The site on this bacterial Rrf2 family transcriptional regulator posed a problem of mixed chemistry. Its helices presented aliphatic and methionine side chains among lysines and glutamates, so a binder had to cover greasy surface without burying unpaired charges.

Target sequence: MQITRQSEYAIKTLIEIAKAPFGEVLSTKFIAEQQDIPEDFLKKTIKLLSMGDLVTTQRGTRGGVRLAKPAEKITVADIVSSIEGPIALNVCLSPGYECPNKSNCKVSGVLAKAQHAMLKELKNVTLDELV

The starting design, a helical minibinder of 77 residues: SDEELEEMKRALREEMERLQREFAELEAELAKVEKKKKGKDNKKKKKKGEKKRQDIKLKMLILKVKLAVLKVMLEAL

Computed backbone of the complex, before any changes:
Amino acid sequence: MQITRQSEYAIKTLIEIAKAPFGEVLSTKFIAEQQDIPEDFLKKTIKLLSMGDLVTTQRGTRGGVRLAKPAEKITVADIVSSIEGPIALNVCLSPGYECPNKSNCKVSGVLAKAQHAMLKELKNVTLDELV
Amino acid sequence: SDEELEEMKRALREEMERLQREFAELEAELAKVEKKKKGKDNKKKKKKGEKKRQDIKLKMLILKVKLAVLKVMLEAL
């Protein structure tokens, strides 16, 4: 079970943005400084968050990033999915595969349940709870 | 084998116990941070205390996820 460093940076990024009033735009430099995130990595993270409709970016001298929706409507699952892709796809196992080794079958079933438990916990926490 | 399964269960229980202790330590640390926040007037000190609180909450979330996963794995075995 892993929440990657990129996902952790994504969560920290959104926490920093959510501290500001909804709709306020924060520069990537400010966010990088406040959360100790390398700015190049932060820019990649923000692109992924924007593709997931969690933030809106704008350009120019007053450019930066703002939340696309209220913090209470963003789950941690939304954040991780924007970074990692669909969580459920990582538990796909060969359909109809009959395991000649008992531990292989048991491990596959256990991993599927573990991914479900992980997803359940991530869906249960919203961004506003972390601010 | 049955022996390998029991070793796996033991390892999961030990890891769960370790993470539970870490979670309890973070809970205690969070409680201290929230008490100190009550008395702060300085904007800079209040902002620093908020960052510490947020960092602890994120660490606790990650541990809660790990514990939920380990619990389900142990129950499924």

All structures and binding outcomes here were computed predictions, and none was measured experimentally. Each candidate was made by editing the running best binder, initially the starting design, which met the target through its second helix.

## Candidate 1: K47W, L58P

Binder Lys47 grazed target Gln34, while Leu58 lay against target Ile11 and Lys12. Predicted binding was reduced. Trp47 rested on Gln34, but Pro58 kept only Ile11. Proline lacks a backbone NH and may have strained the helix.

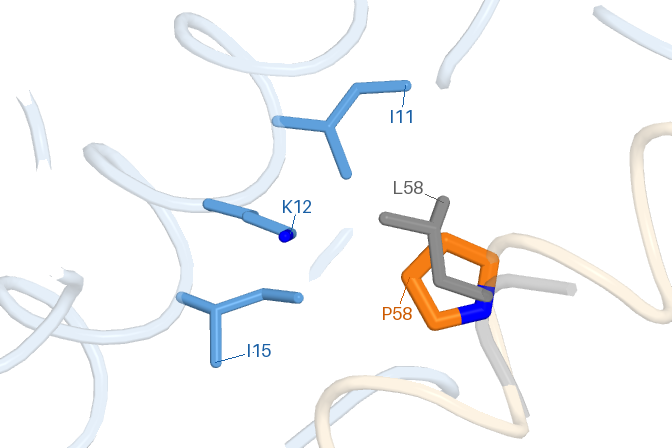
L58P beside target Ile11, Lys12 and Ile15, with the old side chain gray, the new one orange and target residues blue. Throughout, dashed lines are the polar contacts of just the one model drawn; a bond that most other predictions lack is treated as absent in the text.

## Candidate 2: K47P, L58F, K66R, A68Q

Besides binder Lys47 and Leu58, these edits replaced Lys66, on target Met1, and Ala68, on target Glu121. The calculation disfavored them. Phe58 traded target Lys12 for Glu8, Arg66 only brushed Met1, and Gln68 stayed on Glu121. Pro47 made no lasting contact and possibly disturbed the helix.

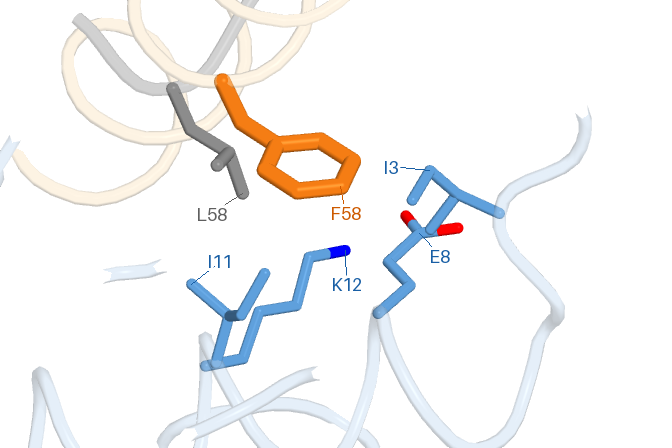
L58F among target Ile3, Glu8, Ile11 and Lys12.

## Candidate 3: K47P, R53F, L61A

Binder Lys47 was peripheral, but Arg53 hydrogen-bonded to the target's Val131 backbone, and Leu61 covered target Val76, Val125 and Leu130. The set was computed to be unfavorable. Pro47 found no partner, Phe53 skimmed Val131, and Ala61 reached only Val125. Lost burial, the missing hydrogen bond or the proline could each have mattered.

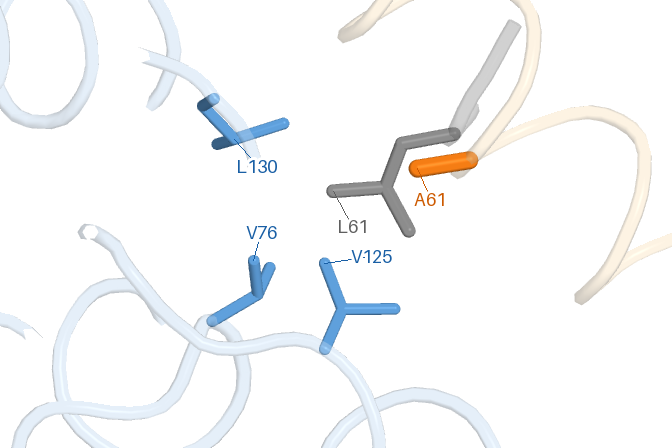
L61A facing target Val76, Val125 and Leu130.

## Candidate 4: K64Q, A68F

Binder Ala68 sat against target Glu121, which Lys64 touched lightly. Predicted binding was sharply reduced, and the binder could not be placed reliably. Phenylalanine may have been too bulky for this close approach, though no contacts were available to confirm it.

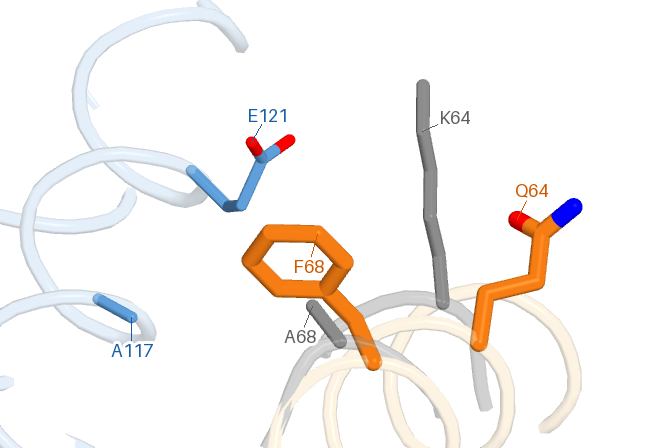
A68F and K64Q near target Ala117 and Glu121.

## Candidate 5: V65H, V69F, A76F, L77Y

Binder Val65 touched target Met118 and Leu122, and Val69 touched target Met1 and Met118. Binder Ala76 and Leu77 shared target Val110, with the Leu77 backbone bonded to target Lys106. These substitutions were disfavored by the calculation. His65 exchanged Leu122 for target Ile3, Phe69 reached target Leu89 and Ala114, Phe76 kept Val110, and Tyr77 disengaged. The rings plausibly altered how the helix was seated.

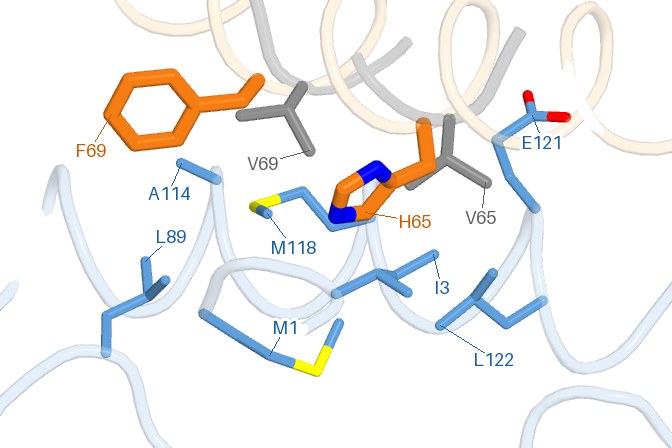
V65H and V69F with target Ile3, Leu89, Ala114, Met118 and Leu122.

## Candidate 6: R53F, Q54Y, K66L

Binder Arg53 held the target's Val131 backbone, Gln54 touched target Ile15 and hydrogen-bonded to Lys19, and binder Lys66 met target Met1. Together the edits reduced predicted binding. Tyr54 lay across Ile15, Lys19 and Val131, Leu66 kept Met1, and Phe53 lost contact. The added packing perhaps failed to repay the lost hydrogen bonds.

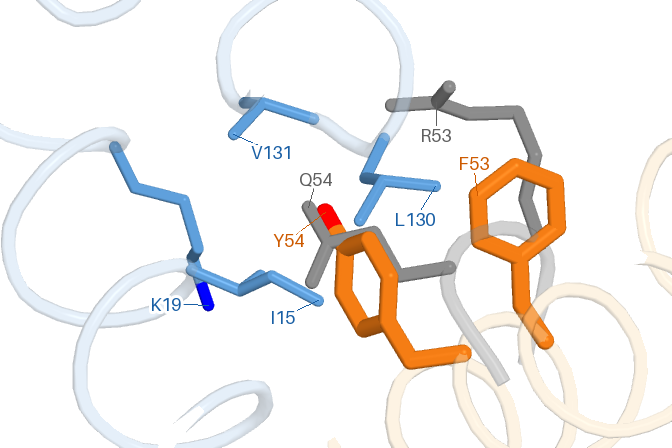
Q54Y and R53F near target Ile15, Lys19, Leu130 and Val131.

## Candidate 7: K64H, A76L

Binder Lys64 skimmed target Glu121, and Ala76 rested on target Val110. Predicted binding was essentially unchanged, so neither edit was kept. His64 hydrogen-bonded to Glu121 and Leu76 added target Lys113, contacts that were possibly too exposed to contribute much.

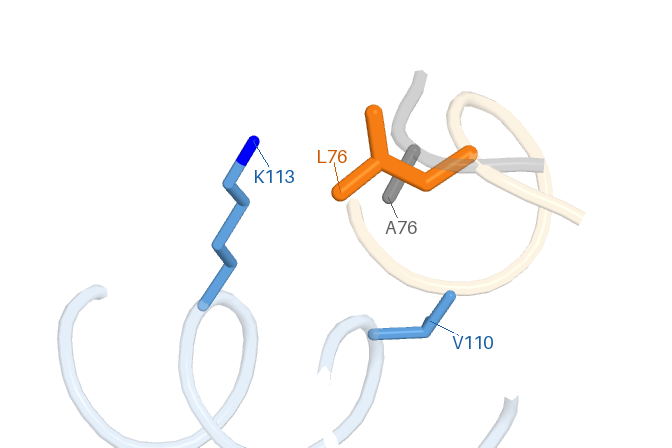
A76L beside target Val110 and Lys113.

## Candidate 8: Q54E, K57R

Binder Gln54 engaged target Ile15 and Lys19, while Lys57 brushed the target's tail, Glu129 to Val131. The calculation was indifferent, and the running best stood. Glu54 kept Ile15 and formed a salt bridge with Lys19, while Arg57 had no stable partner. The cost of desolvating the new charge may have offset its pairing.

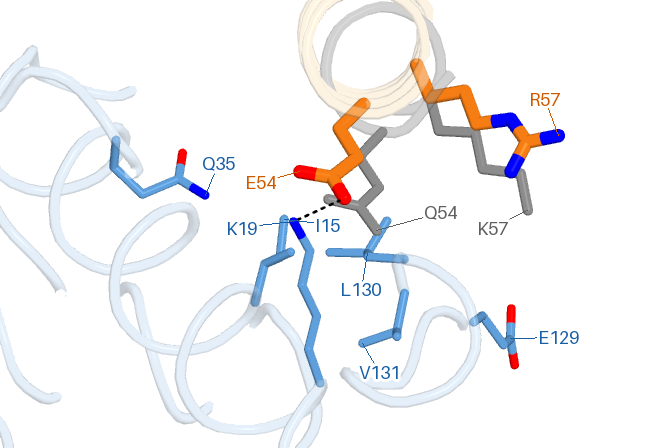
Q54E and K57R with target Ile15, Lys19 and Glu129 to Val131.

## Candidate 9: R53Q, V72F, M73E

Binder Arg53 bonded to the target's tail, Val72 lay on target Lys113 and Ala117, and Met73 on target Val110 and Ala114. This combination was computed to be strongly unfavorable, leaving no dependable pose. Crowding by phenylalanine and a carboxylate against nonpolar surface were both plausible causes.

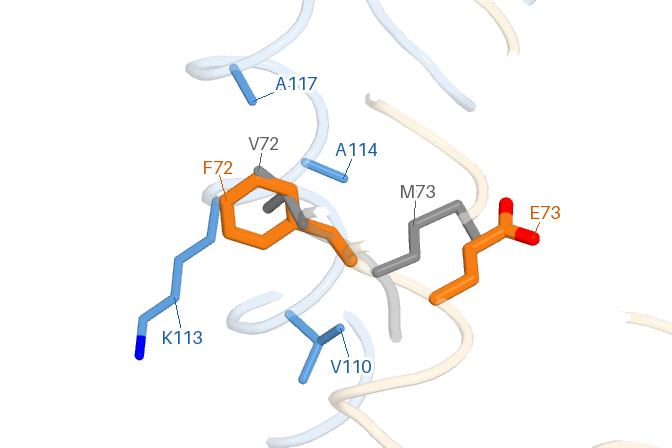
V72F and M73E opposite target Val110, Lys113, Ala114 and Ala117.

## Candidate 10: L58V, A68G

These edits shortened binder Leu58, on target Ile11 and Lys12, and Ala68, on target Glu121. Predicted binding fell. Val58 reached only Ile11, and Gly68 made no persistent contact. Less packing and the poorer helix propensity of both residues probably contributed.

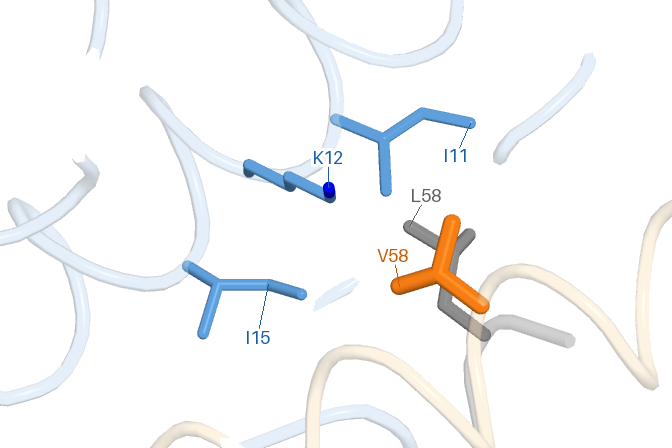
L58V beside target Ile11, Lys12 and Ile15.

## Candidate 11: L61I, I62Q

Binder Leu61 covered target Val76, Val125 and Leu130, and Ile62 leaned on target Glu8. The calculation favored the pair, which gave a new running best. Ile61 retained only Val125, and Gln62 grazed target Gln2 and Ile3, while binder Lys57 engaged the target's Glu129 backbone and Leu130. Glutamine may have suited this polar edge, but other packing was lost and the contacts offered no clear explanation.

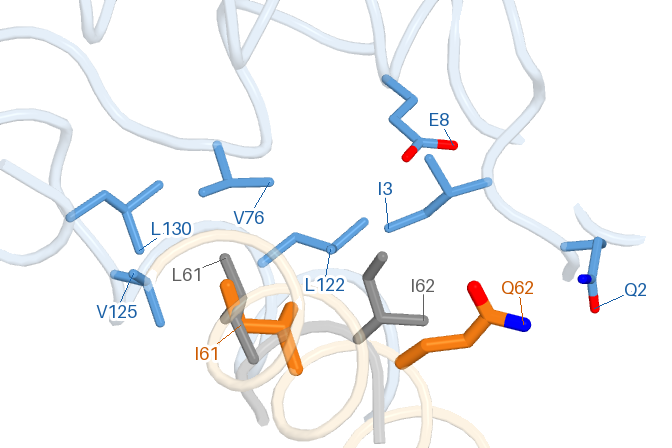
L61I and I62Q with target Gln2, Ile3, Glu8, Val76, Val125 and Leu130.

## Candidate 12: K47T, R53F

Binder Lys47 now rested on target Gln34, and Arg53 still bonded to the target's Val131 backbone. With predicted binding about unchanged, the edits were dropped. Thr47 lost contact, while Phe53 settled on target Leu130, perhaps compensating for the hydrogen bond.

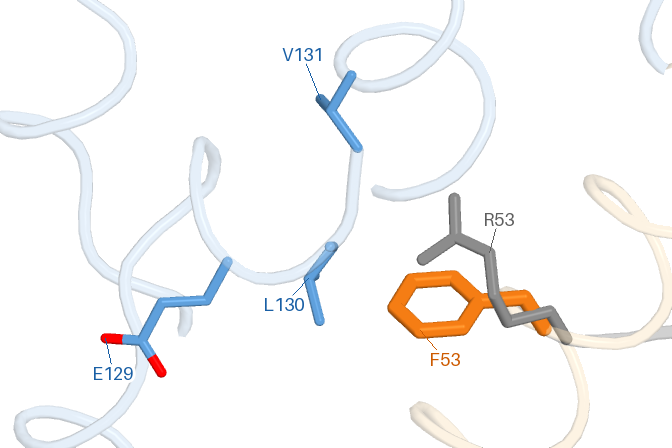
R53F near target Glu129, Leu130 and Val131.

## Candidate 13: L58W, Q62R, V65T

Binder Leu58 contacted target Ile11 and Lys12, Gln62 skimmed target Gln2 and Ile3, and Val65 met target Met118 and Leu122. The result was computed to be unfavorable. Arg62 paired with target Glu8, and Thr65 brought a hydroxyl to the same greasy partners. Trp58 gained target Ile3 and Glu8 but left Lys12, which also lost its salt bridge to binder Asp55. Either that disruption or the hydroxyl could have been costly.

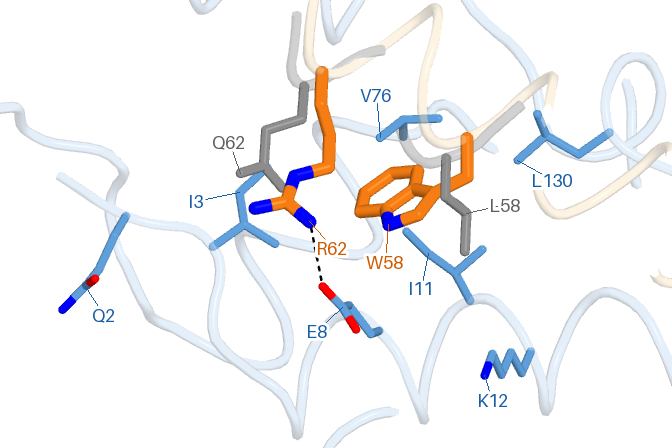
L58W and Q62R among target Gln2, Ile3, Glu8, Ile11 and Lys12.

## Candidate 14: L5K, K57H, L58I

Binder Leu5, in the first helix, had no target partner. Lys57 engaged the target's Glu129 backbone and Leu130, and Leu58 its Ile11 and Lys12. Predicted binding was improved, and all three edits were carried forward. Lys5 stayed free, His57 kept Leu130, and Ile58 added target Glu8. Binder Lys47 gained bonds to the target's Glu33 backbone and Asp36, and binder Glu50 met target Lys19. Unlike the earlier replacements at 58, isoleucine preserved the Lys12 contact, which may have helped.

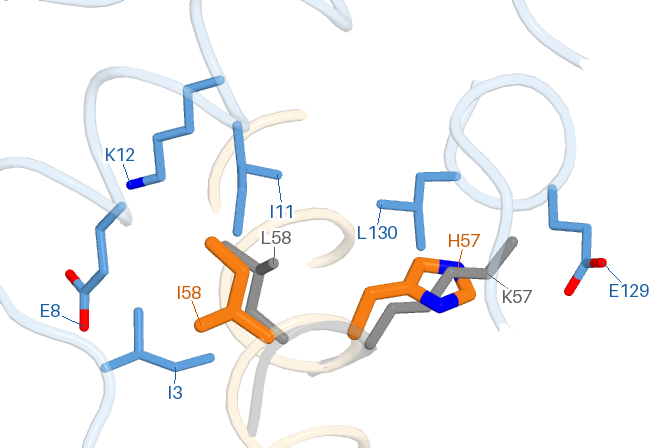
L58I and K57H with target Glu8, Ile11, Lys12, Glu129 and Leu130.

## Candidate 15: R53Y, I61V

In this running best, binder Arg53 bonded to the target's Leu130 backbone, and Ile61 covered target Val76, Val125 and Leu130. The edits were heavily disfavored by the calculation. Tyr53 merely brushed the target's tail, Val61 kept only Val125, and binder Lys47 and Glu50 lost their recent gains. Weakening neighboring anchors together may have loosened this stretch of helix.

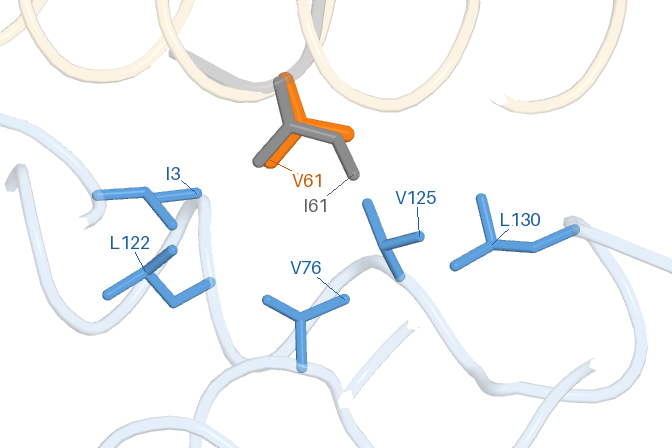
I61V facing target Ile3, Val76, Leu122, Val125 and Leu130.

## Candidate 16: E4M, K64R, V65L, A76S

Binder Glu4 lay outside the interface, Lys64 grazed target Glu121, Val65 touched target Met118 and Leu122, and Ala76 touched target Val110. The set was computed to be favorable and became the running best. Arg64 formed a salt bridge with Glu121, Leu65 and Ser76 kept the old partners, and Met4 stayed uninvolved. Binder Val69 regained Met118, although Ile58 and Ile61 shed some packing. The ion pair and the larger, helix-friendly leucine were likely contributors, but neither was tested alone.

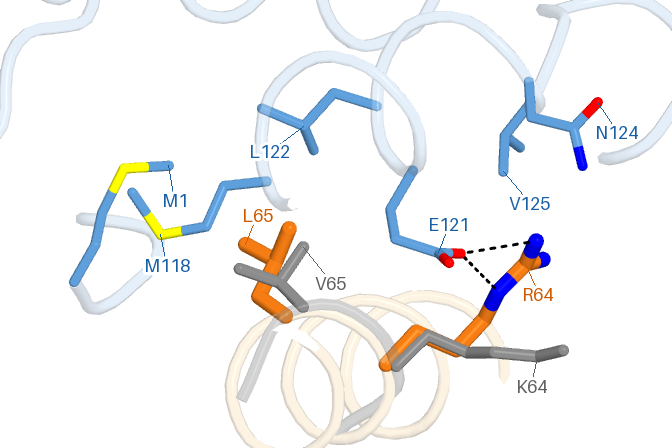
V65L and K64R near target Met118, Glu121 and Leu122.

## What the target wanted

The overall best was candidate 16, with predicted binding greatly improved over the start. It carried E4M, L5K, K57H, L58I, L61I, I62Q, K64R, V65L and A76S.

Final sequence: SDEMKEEMKRALREEMERLQREFAELEAELAKVEKKKKGKDNKKKKKKGEKKRQDIHIKMIQLRLKLAVLKVMLESL

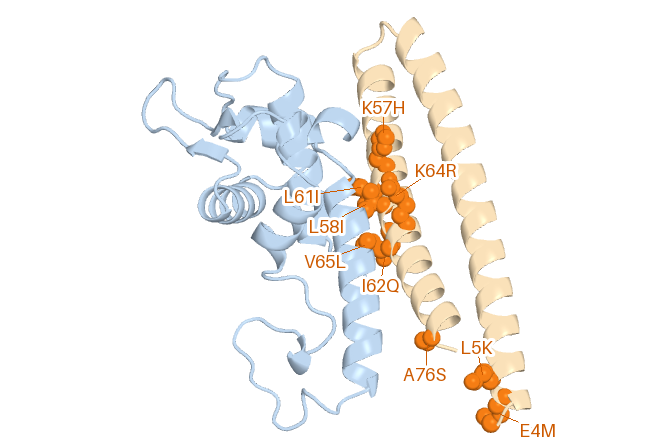
The final complex, with the target pale blue, the binder pale orange and side chains that differ from the start as orange spheres.

The predictions favored a stripe of medium-sized aliphatic side chains on the binder: Ile58 against target Glu8 and Lys12, Ile61 against target Ile3 and Leu130, and Leu65 and Val69 around target Met118. Smaller binder residues, Ala68, Val72 and Ser76, followed the target helix from Ala117 to Val110.

Alongside that stripe, the favored design placed polar groups with partners. Binder Lys47, Glu50, Asp55 and Arg64 paired with target Asp36, Lys19, Lys12 and Glu121, respectively, while binder Arg53 and Gln62 hydrogen-bonded to target backbone. A new salt bridge did not always bring a predicted gain.

Because edits always came in groups, the warnings remained inferences. The predictions favored avoiding proline or glycine in the contact helix, aromatics at binder position 58, anything smaller than leucine or isoleucine at 58 and 61, and polar groups at 65. The largest predicted losses accompanied phenylalanine at 68, phenylalanine at 72 with glutamate at 73, and tyrosine at 53 with valine at 61.